Researcher: The target is a glyoxalase/fosfomycin resistance/dioxygenase domain-containing protein from Gammaproteobacteria.

Target sequence: MTEDPRPSFAIGHMRLAVEDVPAAYGFFVRHGMRGILERDAFAILELRGGTHLILNEAEIPIPNGERAPFDLMVDDIDETHRRFVEDGVEATTIERGNIHDSFSVKGPSGYSIPINSSHVAGVV

Starting minibinder: PTNEEFIEIIIKDARVIKRDPELFREFARAAKEHEKELESEFTRIVKERRASGEITLEEVNDIVFGFFILLHAGNKAEEGDPAKVAELLAFLN

Structure prediction before any mutation:
Amino acid sequence: MTEDPRPSFAIGHMRLAVEDVPAAYGFFVRHGMRGILERDAFAILELRGGTHLILNEAEIPIPNGERAPFDLMVDDIDETHRRFVEDGVEATTIERGNIHDSFSVKGPSGYSIPINSSHVAGVV
Amino acid sequence: PTNEEFIEIIIKDARVIKRDPELFREFARAAKEHEKELESEFTRIVKERRASGEITLEEVNDIVFGFFILLHAGNKAEEGDPAKVAELLAFLN
């Protein structure tokens, strides 16, 4: 009753500097995040487990292909890849690995966003 | 407080407004009445202080976060949605 076996920490907030906040917000909402707040220069999105992604204006242009400072873990890598491709999002081929199957998508401001199969069995 | 006074409080520590219910209600009224002016002046001041080196980019991001959370929470308070207010203000803990 008094013990929770989960690790002590969770990621509360992640931040991403983008060139066009409304466009980035729309991308993330379309592809599975929950919209919390959108303004011209600031946005908040929510991921599973209550983690939030904060969007801020970039001060300088984002180099095309810049790796996002996070990856997205998904339950079904094949279905996720199919949905991105069907939606016209540029996605690499799925690389099958010992721990993860993985691909990347071209996201807002030209970021490369890694997508990974889940490495967690059970409740997260 | 005037708009400028609210902005100075937020630049220093937005949680001051969160922690004081009466101050928050005053901010919410100011935001309802003067939202465009408040947001415009906030943006101008923060950009000036960033450009002068008074605050770092990391501080800008924190200050901007605090301002927009309070603004949005204030809007929800004026709409009579206390559950959403509580949800939003939890971001400032």
């Amino acid at each position: 009753m008094t013990e929770d076996p989960r690790p002590s920490f969770a990621i509360g907030h992640m931040r991403l500097a983008v060139e066009d906040v409304p466009a980035a917000y729309g991308f993330f909402v379309r592809h599975g995040m929950r919209g919390i707040l959108e303004r011209d220069a600031f946005a908040i999105l929510e991921l599973r487990g209550g983690t939030h992604l904060i969007l801020n204006e970039a001060e300088i242009p984002i180099p095309n292909g810049e790796r996002a400072p996070f990856d997205l873990m998904v339950d079904d890598i094949d279905e996720t890849h199919r949905r991105f491709v069907e939606d016209g999002v540029e996605a690499t081929t799925i690389e099958r690995g010992n721990i993860h199957d993985s691909f990347s998508v071209k996201g807002p401001s030209g970021y490369s966003i890694p997508i990974n199969s889940s490495h967690v069995a059970g409740v997260v | 407080p005037t708009n400028e006074e609210f902005i100075e409080i937020i630049i220093k520590d937005a949680r001051v407004i969160k922690r004081d219910p009466e101050l928050f209600r005053e901010f919410a009224r100011a935001a309802k009445e003067h939202e465009k002016e408040l947001e415009s002046e906030f943006t101008r001041i923060v950009k000036e202080r960033r450009a002068s080196g008074e605050i770092t980019l990391e501080e800008v991001n924190d200050i901007v976060f605090g301002f927009f959370i309070l603004l949005h929470a204030g809007n929800k308070a004026e709409e009579g949605d206390p559950a959403k207010v509580a949800e939003l203000l939890a971001f400032l803990n």

Modeller: All structures and binding outcomes here are computed predictions, not measurements.

Researcher: With the starting design as the template, what do F65->R and F68->Y together do to target engagement?

Modeller: They are predicted to weaken it. Both phenylalanines sit on binder helix 5, where F65 rests against target H13, F42 and I54, and F68 against target R39 and F42. The mutant cannot be placed reliably on the target. Added polarity may suit this largely nonpolar patch poorly, but neither edit can be blamed alone. The template stays.

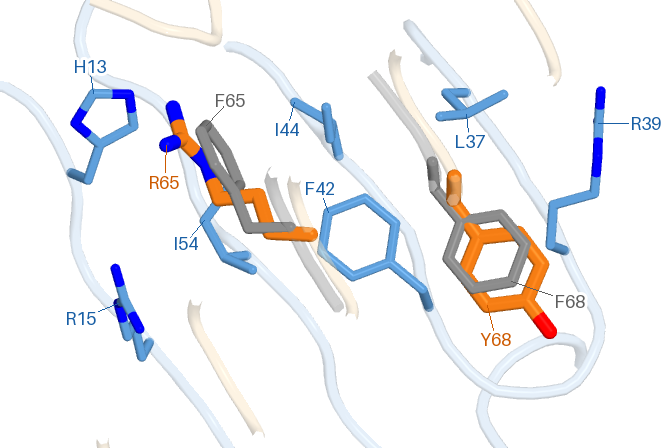
Binder F65->R and F68->Y, with old side chains gray, new ones orange, and target residues, including H13, R39, F42 and I54, blue. Here and below, any dashes link polar atoms that lie close in one sampled model; the text goes by what most predictions agree on, which may be fewer bonds.

Researcher: Is binding impaired by L71->W?

Modeller: Yes, predicted binding is impaired, so leucine stays. Binder L71, on helix 5, only grazes target R39. Tryptophan may be too bulky there, though the mutant's placement is too uncertain to show a clash.

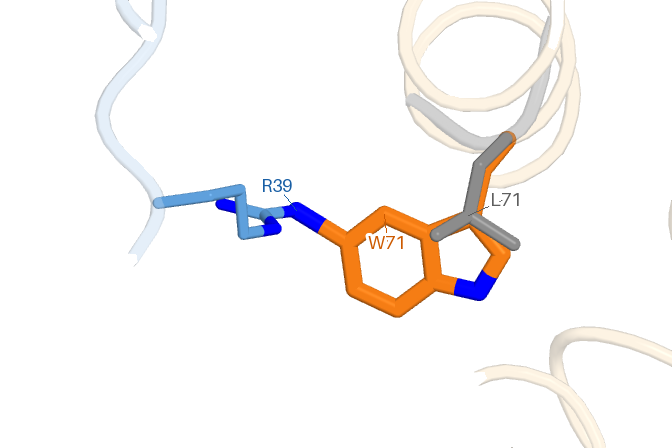
Binder L71->W beside target R39.

Researcher: Do F68->P and L88->W improve recognition of the target?

Modeller: No, modelled recognition worsens, and neither is kept. Binder F68 lies against target R39 and F42, while L88, on helix 6, has no consistent partner. No dependable bound arrangement emerges for the mutant. Proline removes the aromatic ring and could distort helix 5, but the tryptophan may contribute too.

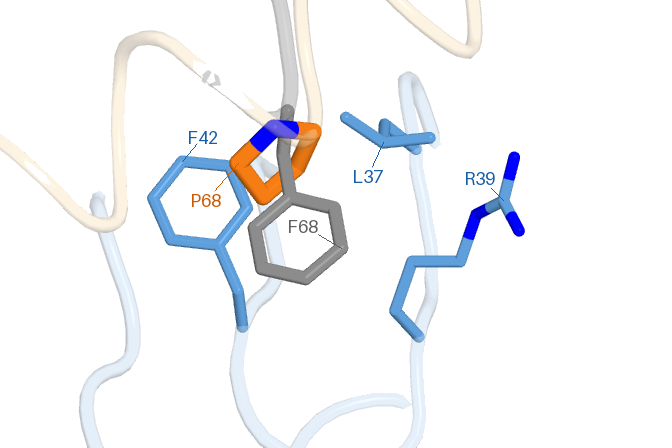
Binder F68->P, laid onto the earlier design's pose, near target L37, R39 and F42.

Researcher: Does H72->E make the binder bind better?

Modeller: Yes, predicted binding goes up. On helix 5, glutamate keeps the histidine's contact with target L37 and adds a salt bridge to target R39. Binder L71 also settles against that arginine. Pairing a negative side chain with the positive R39 probably explains the gain. This mutant becomes the template.

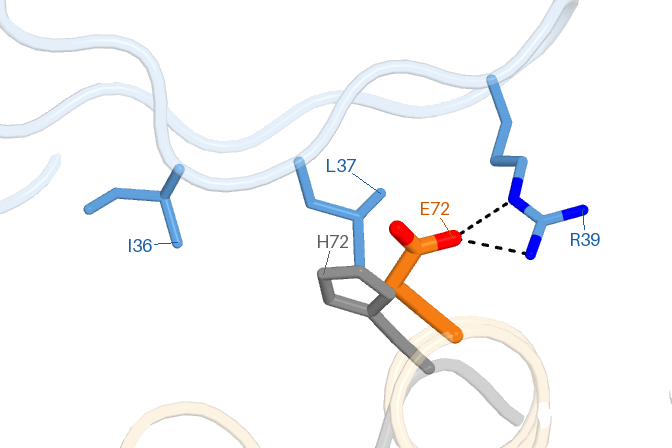
Binder H72->E with target I36, L37 and R39.

Researcher: With E35->Q and N61->E, does the mutant bind more tightly or more loosely than the template?

Modeller: More loosely, in the prediction. Binder E35, on helix 4, forms a salt bridge with target R39, which neutral glutamine only brushes. On helix 5, N61 lightly touches target R15 and N56, and glutamate there gains a salt bridge to R15. Elsewhere, binder F68 meets target L37, and binder K84 nears the similarly charged target R34. The lost bridge may outweigh the new one, but the edits are not separated. Both are dropped.

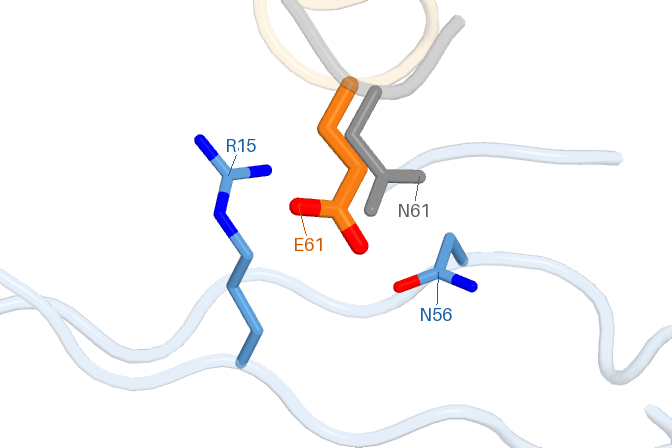
Binder N61->E near target R15 and N56.

Researcher: Do I69->V and N75->D improve binding?

Modeller: Yes, computed binding improves. Both are on helix 5. Binder I69 leans on target I44, whereas the shorter valine only skims I44 and L37. Aspartate at 75 turns a faint contact with target R39 into a salt bridge. That bridge is a plausible source of the gain, though neither edit is tested alone. Binder K84 again approaches target R34, so that proximity does not rule out an improvement. Both edits enter the template.

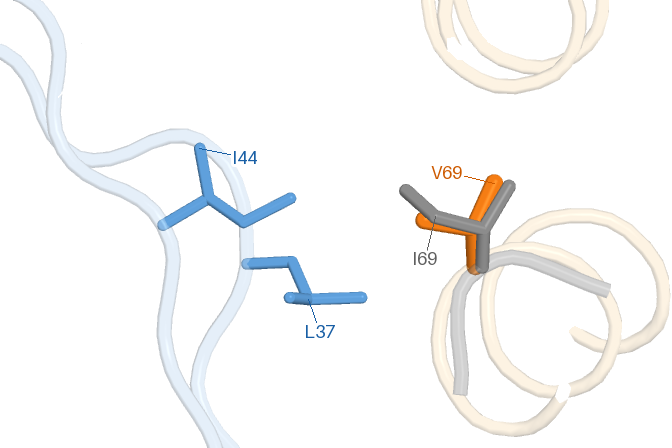
Binder I69->V near target L37 and I44.

Researcher: What should D62->N and F68->T do to engagement?

Modeller: Much weaker engagement is predicted. In the template, binder D62 has only a marginal contact with target R15, while F68 sits against target R39 and F42. The mutant has no trustworthy placement. A small threonine probably cannot cover the surface that the ring does, although the lost charge at 62 may also matter. The template stands.

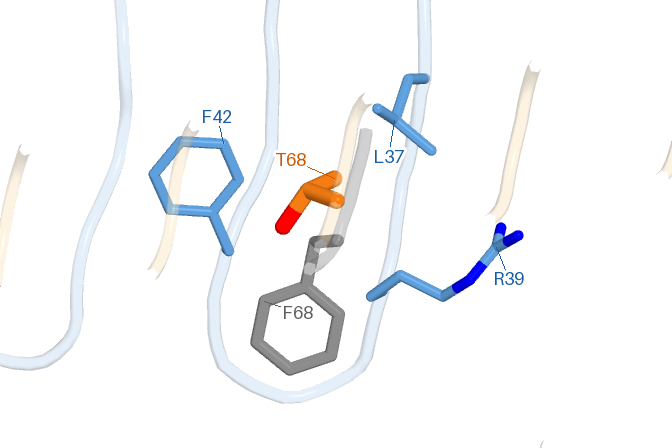
Binder F68->T with target L37, R39 and F42.

Researcher: Does V60->K impair binding?

Modeller: Not at all; predicted binding is greatly enhanced. Binder V60, on helix 5, makes no lasting target contact. The longer, positive lysine reaches target E59, in a loop, and forms a salt bridge. Binder R50, already paired with that glutamate, now also lies snugly against it. The gain likely comes from adding a charge pair without giving up an existing contact. K60 joins the template.

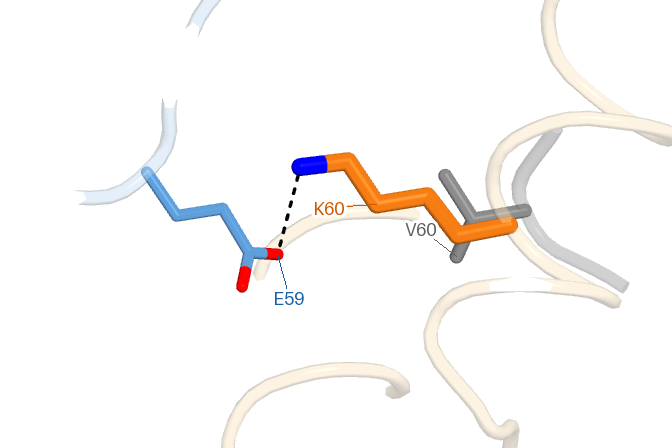
Binder V60->K beside target E59.

Researcher: Does L57->Y confer better recognition?

Modeller: No, modelled recognition is essentially unaffected. Binder L57, on helix 5, hardly reaches target E59. Tyrosine rests against it and hydrogen-bonds to the backbone of target E57, while binder N61 closes on target N56. The contacts do not explain why these additions bring no benefit. Leucine stays.

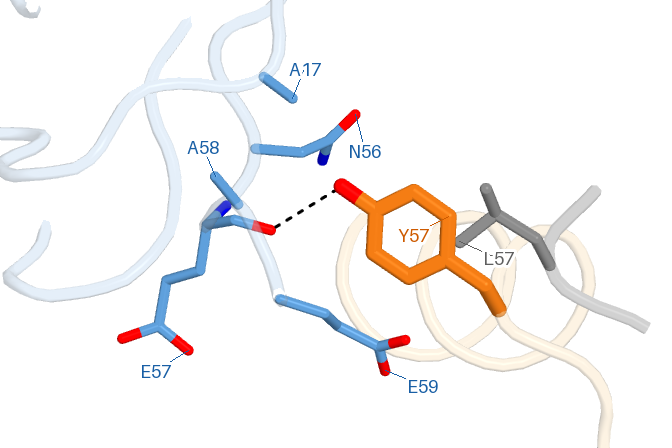
Binder L57->Y near target N56, E57 and E59.

Researcher: Do L57->N and F91->T make it bind better?

Modeller: No, it is predicted to bind far worse. Binder F91, on helix 6, nestles against target I36, I44 and H52, and threonine retains only a glancing contact with H52. Binder position 57 still just brushes target E59, though binder R50 loses its close fit there. Losing the large ring seems the likelier cause, but this pair cannot establish that. Neither edit is kept.

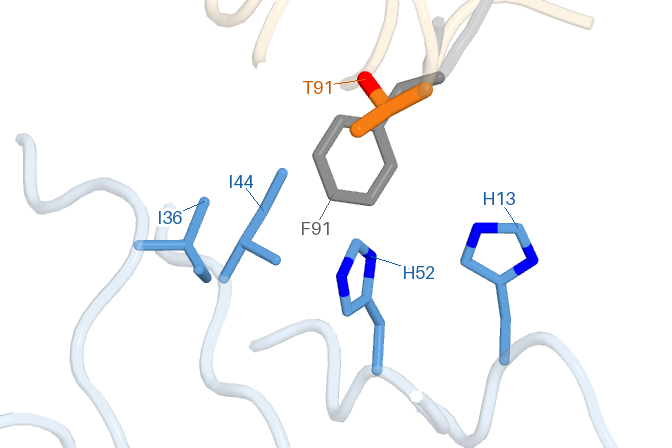
Binder F91->T with target H13, I36, I44 and H52.

Researcher: Is binding tighter or looser with V64->L and F91->E?

Modeller: Far looser than the template, by prediction. Binder V64, on helix 5, fits against target F42, while the larger leucine only grazes F42 and N56. Glutamate at 91 trades the ring's contacts for hydrogen bonds to target H13 and H52. Nonpolar packing thins at both positions, which may explain the size of the loss. Both edits are set aside.

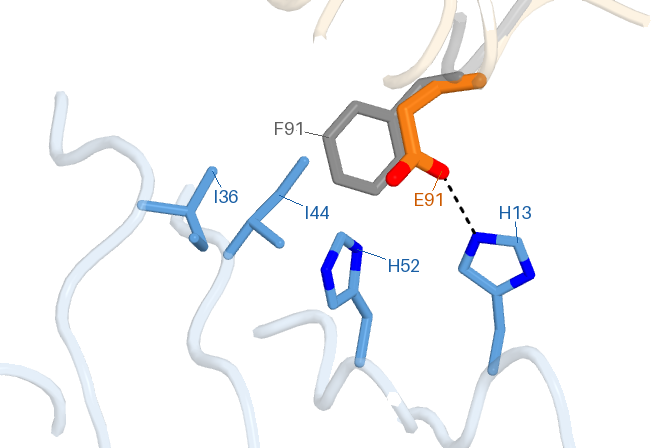
Binder F91->E in the double mutant, with target H13, I36, I44 and H52.

Researcher: Do E58->H and E87->M improve binding?

Modeller: No, they make computed binding worse. Binder position 58, on helix 5, has no regular target partner before or after. On helix 6, methionine lies against target I36, which binder E87 scarcely reaches. These contacts do not account for the decline. The template keeps both glutamates.

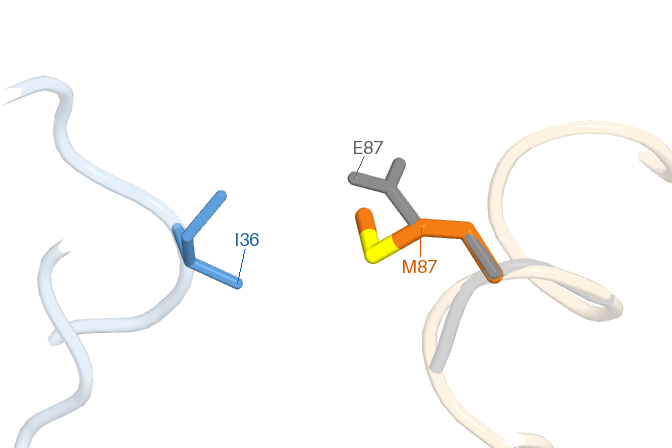
Binder E87->M beside target I36.

Researcher: What is the consequence of F91->H for engagement?

Modeller: Weaker engagement is expected. Histidine holds on to target H52 but loses the phenylalanine's contacts with target I36 and I44. A smaller, more polar ring seems a poorer match for those isoleucines, so F91 stays.

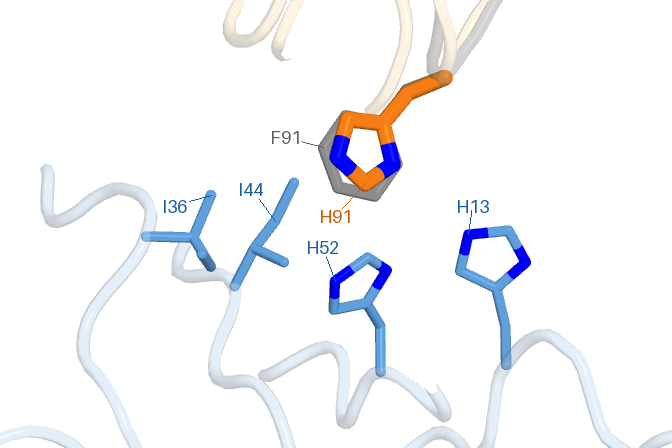
Binder F91->H with target H13, I36, I44 and H52.

Researcher: Is binding impaired by E35->D and N61->W?

Modeller: No, predicted binding is preserved. Aspartate at binder position 35 maintains the salt bridge to target R39, suggesting that either acid can serve. Tryptophan lies across target R15 and N56, which binder N61 only skims, yet the pair brings no net gain. The template is unchanged.

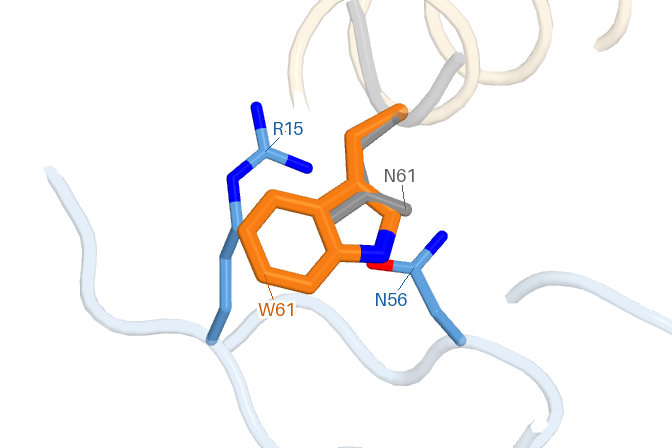
Binder N61->W near target R15 and N56.

Researcher: Does F65->D improve recognition?

Modeller: No, modelled recognition worsens sharply. In the template, binder F65 covers target F42, I44 and I54. Aspartate keeps F42 and gains a salt bridge to target R15, but loses both isoleucines. Other binder contacts shift: V69 meets target F42, L71 makes a backbone hydrogen bond with target R39, and F91 exchanges target I36 for H13. The new bridge apparently cannot repay the cost of putting a charge on a hydrophobic patch. F65 stays.

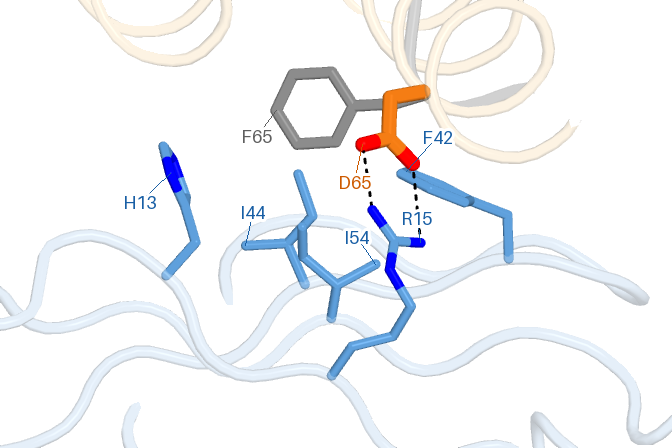
Binder F65->D with target R15, F42, I44 and I54.

Researcher: Does F91->E alone make it bind better?

Modeller: No, it is expected to bind worse and is not kept. Glutamate again hydrogen-bonds to target H13 and H52, which seems a poor exchange for the ring's fit against target I36, I44 and H52. The loss is smaller than when V64->L accompanies it, suggesting that the leucine does additional harm in that pair.

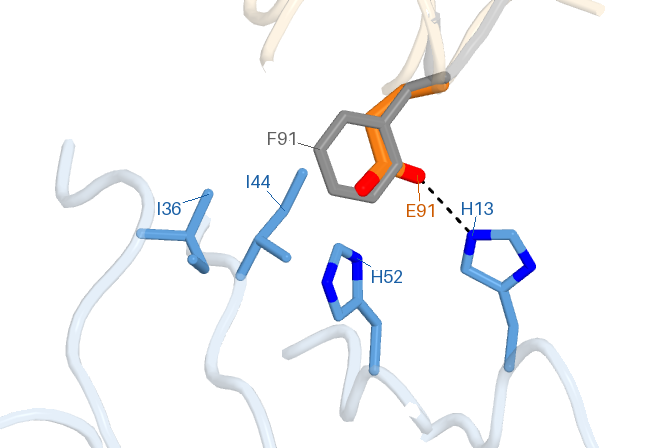
Binder F91->E alone, with target H13, I36, I44 and H52.

Researcher: Does a mutant with L57->A and F65->M bind more tightly or more loosely?

Modeller: Neither; it is predicted to bind about as well as the template. Alanine, like leucine, only brushes target E59. Methionine keeps target F42 but loses I44 and I54. Binder N61 gains contact with target N56, binder R50 fits less closely against E59, and binder E39 nears the similarly charged target D40. Set beside the aspartate result, this suggests that nonpolar character at 65 matters more than the ring itself. Neither edit is carried forward.

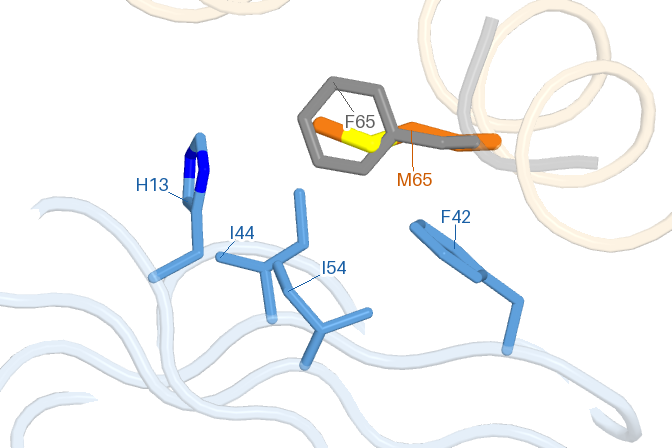
Binder F65->M with target H13, F42, I44 and I54.

Researcher: Does R50->Y improve binding?

Modeller: No, it makes predicted binding worse. Binder R50, on helix 4, both lies against target E59 and forms a salt bridge with it. Tyrosine preserves the contact but has no charge to offer, which probably explains the loss, even though binder L88 moves onto target L37. R50 stays.

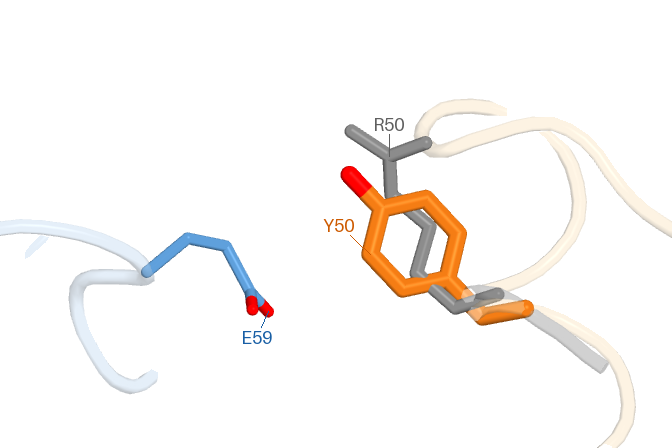
Binder R50->Y beside target E59.

Researcher: What does L88->M do to engagement?

Modeller: Essentially no change is predicted. Leucine and methionine at this helix 6 position both make only light contact with target I36 and L37, so swapping one nonpolar side chain for the other seems to matter little. The template keeps leucine.

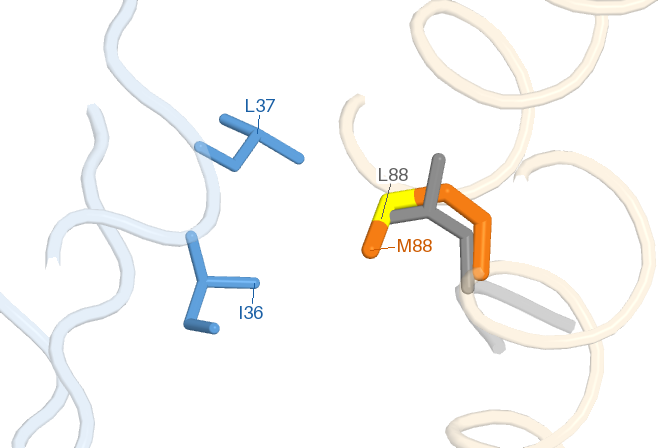
Binder L88->M near target I36 and L37.

Researcher: Which design ranks best overall?

Modeller: The template carrying V60->K, I69->V, H72->E and N75->D. Its predicted binding is far better than the starting design's, and its interface is modelled with confidence.

Its sequence is: PTNEEFIEIIIKDARVIKRDPELFREFARAAKEHEKELESEFTRIVKERRASGEITLEEKNDIVFGFFVLLEAGDKAEEGDPAKVAELLAFLN

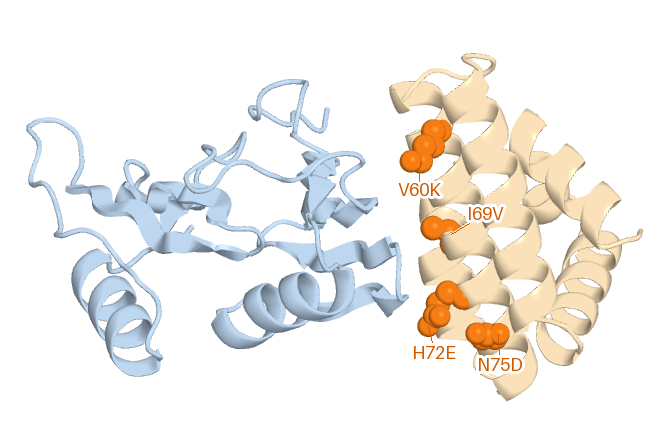
The whole final complex, with the target pale blue, the binder pale orange, and side chains that differ from the start as orange spheres.

Researcher: What does this target want from a binder?

Modeller: The predictions favor nonpolar packing on the target's strands, together with matched charges at two sites. Binder V64, F65 and F68 gather around target F42, with F65 extending to target I44 and I54, while binder F91 covers target I36, I44 and H52. Phenylalanine is the best residue tried at 91. Valine at 64 and phenylalanine at 68 look worth keeping, although that evidence comes from paired edits. Position 65 appears to need a hydrophobic side chain, with methionine tolerated in one pair.

Target R39 favors acidic partners, supplied by binder E35, E72 and D75, with F68 and L71 resting against it. Target E59 favors positive partners, supplied by binder R50 and K60.

The predictions argue against charge at binder position 65, smaller polar residues at 91, tryptophan at 71, and giving up the salt bridge at 50. Extra contact is not enough in itself: mutants that add it at binder positions 57, 61 or 87 show no gain in predicted binding.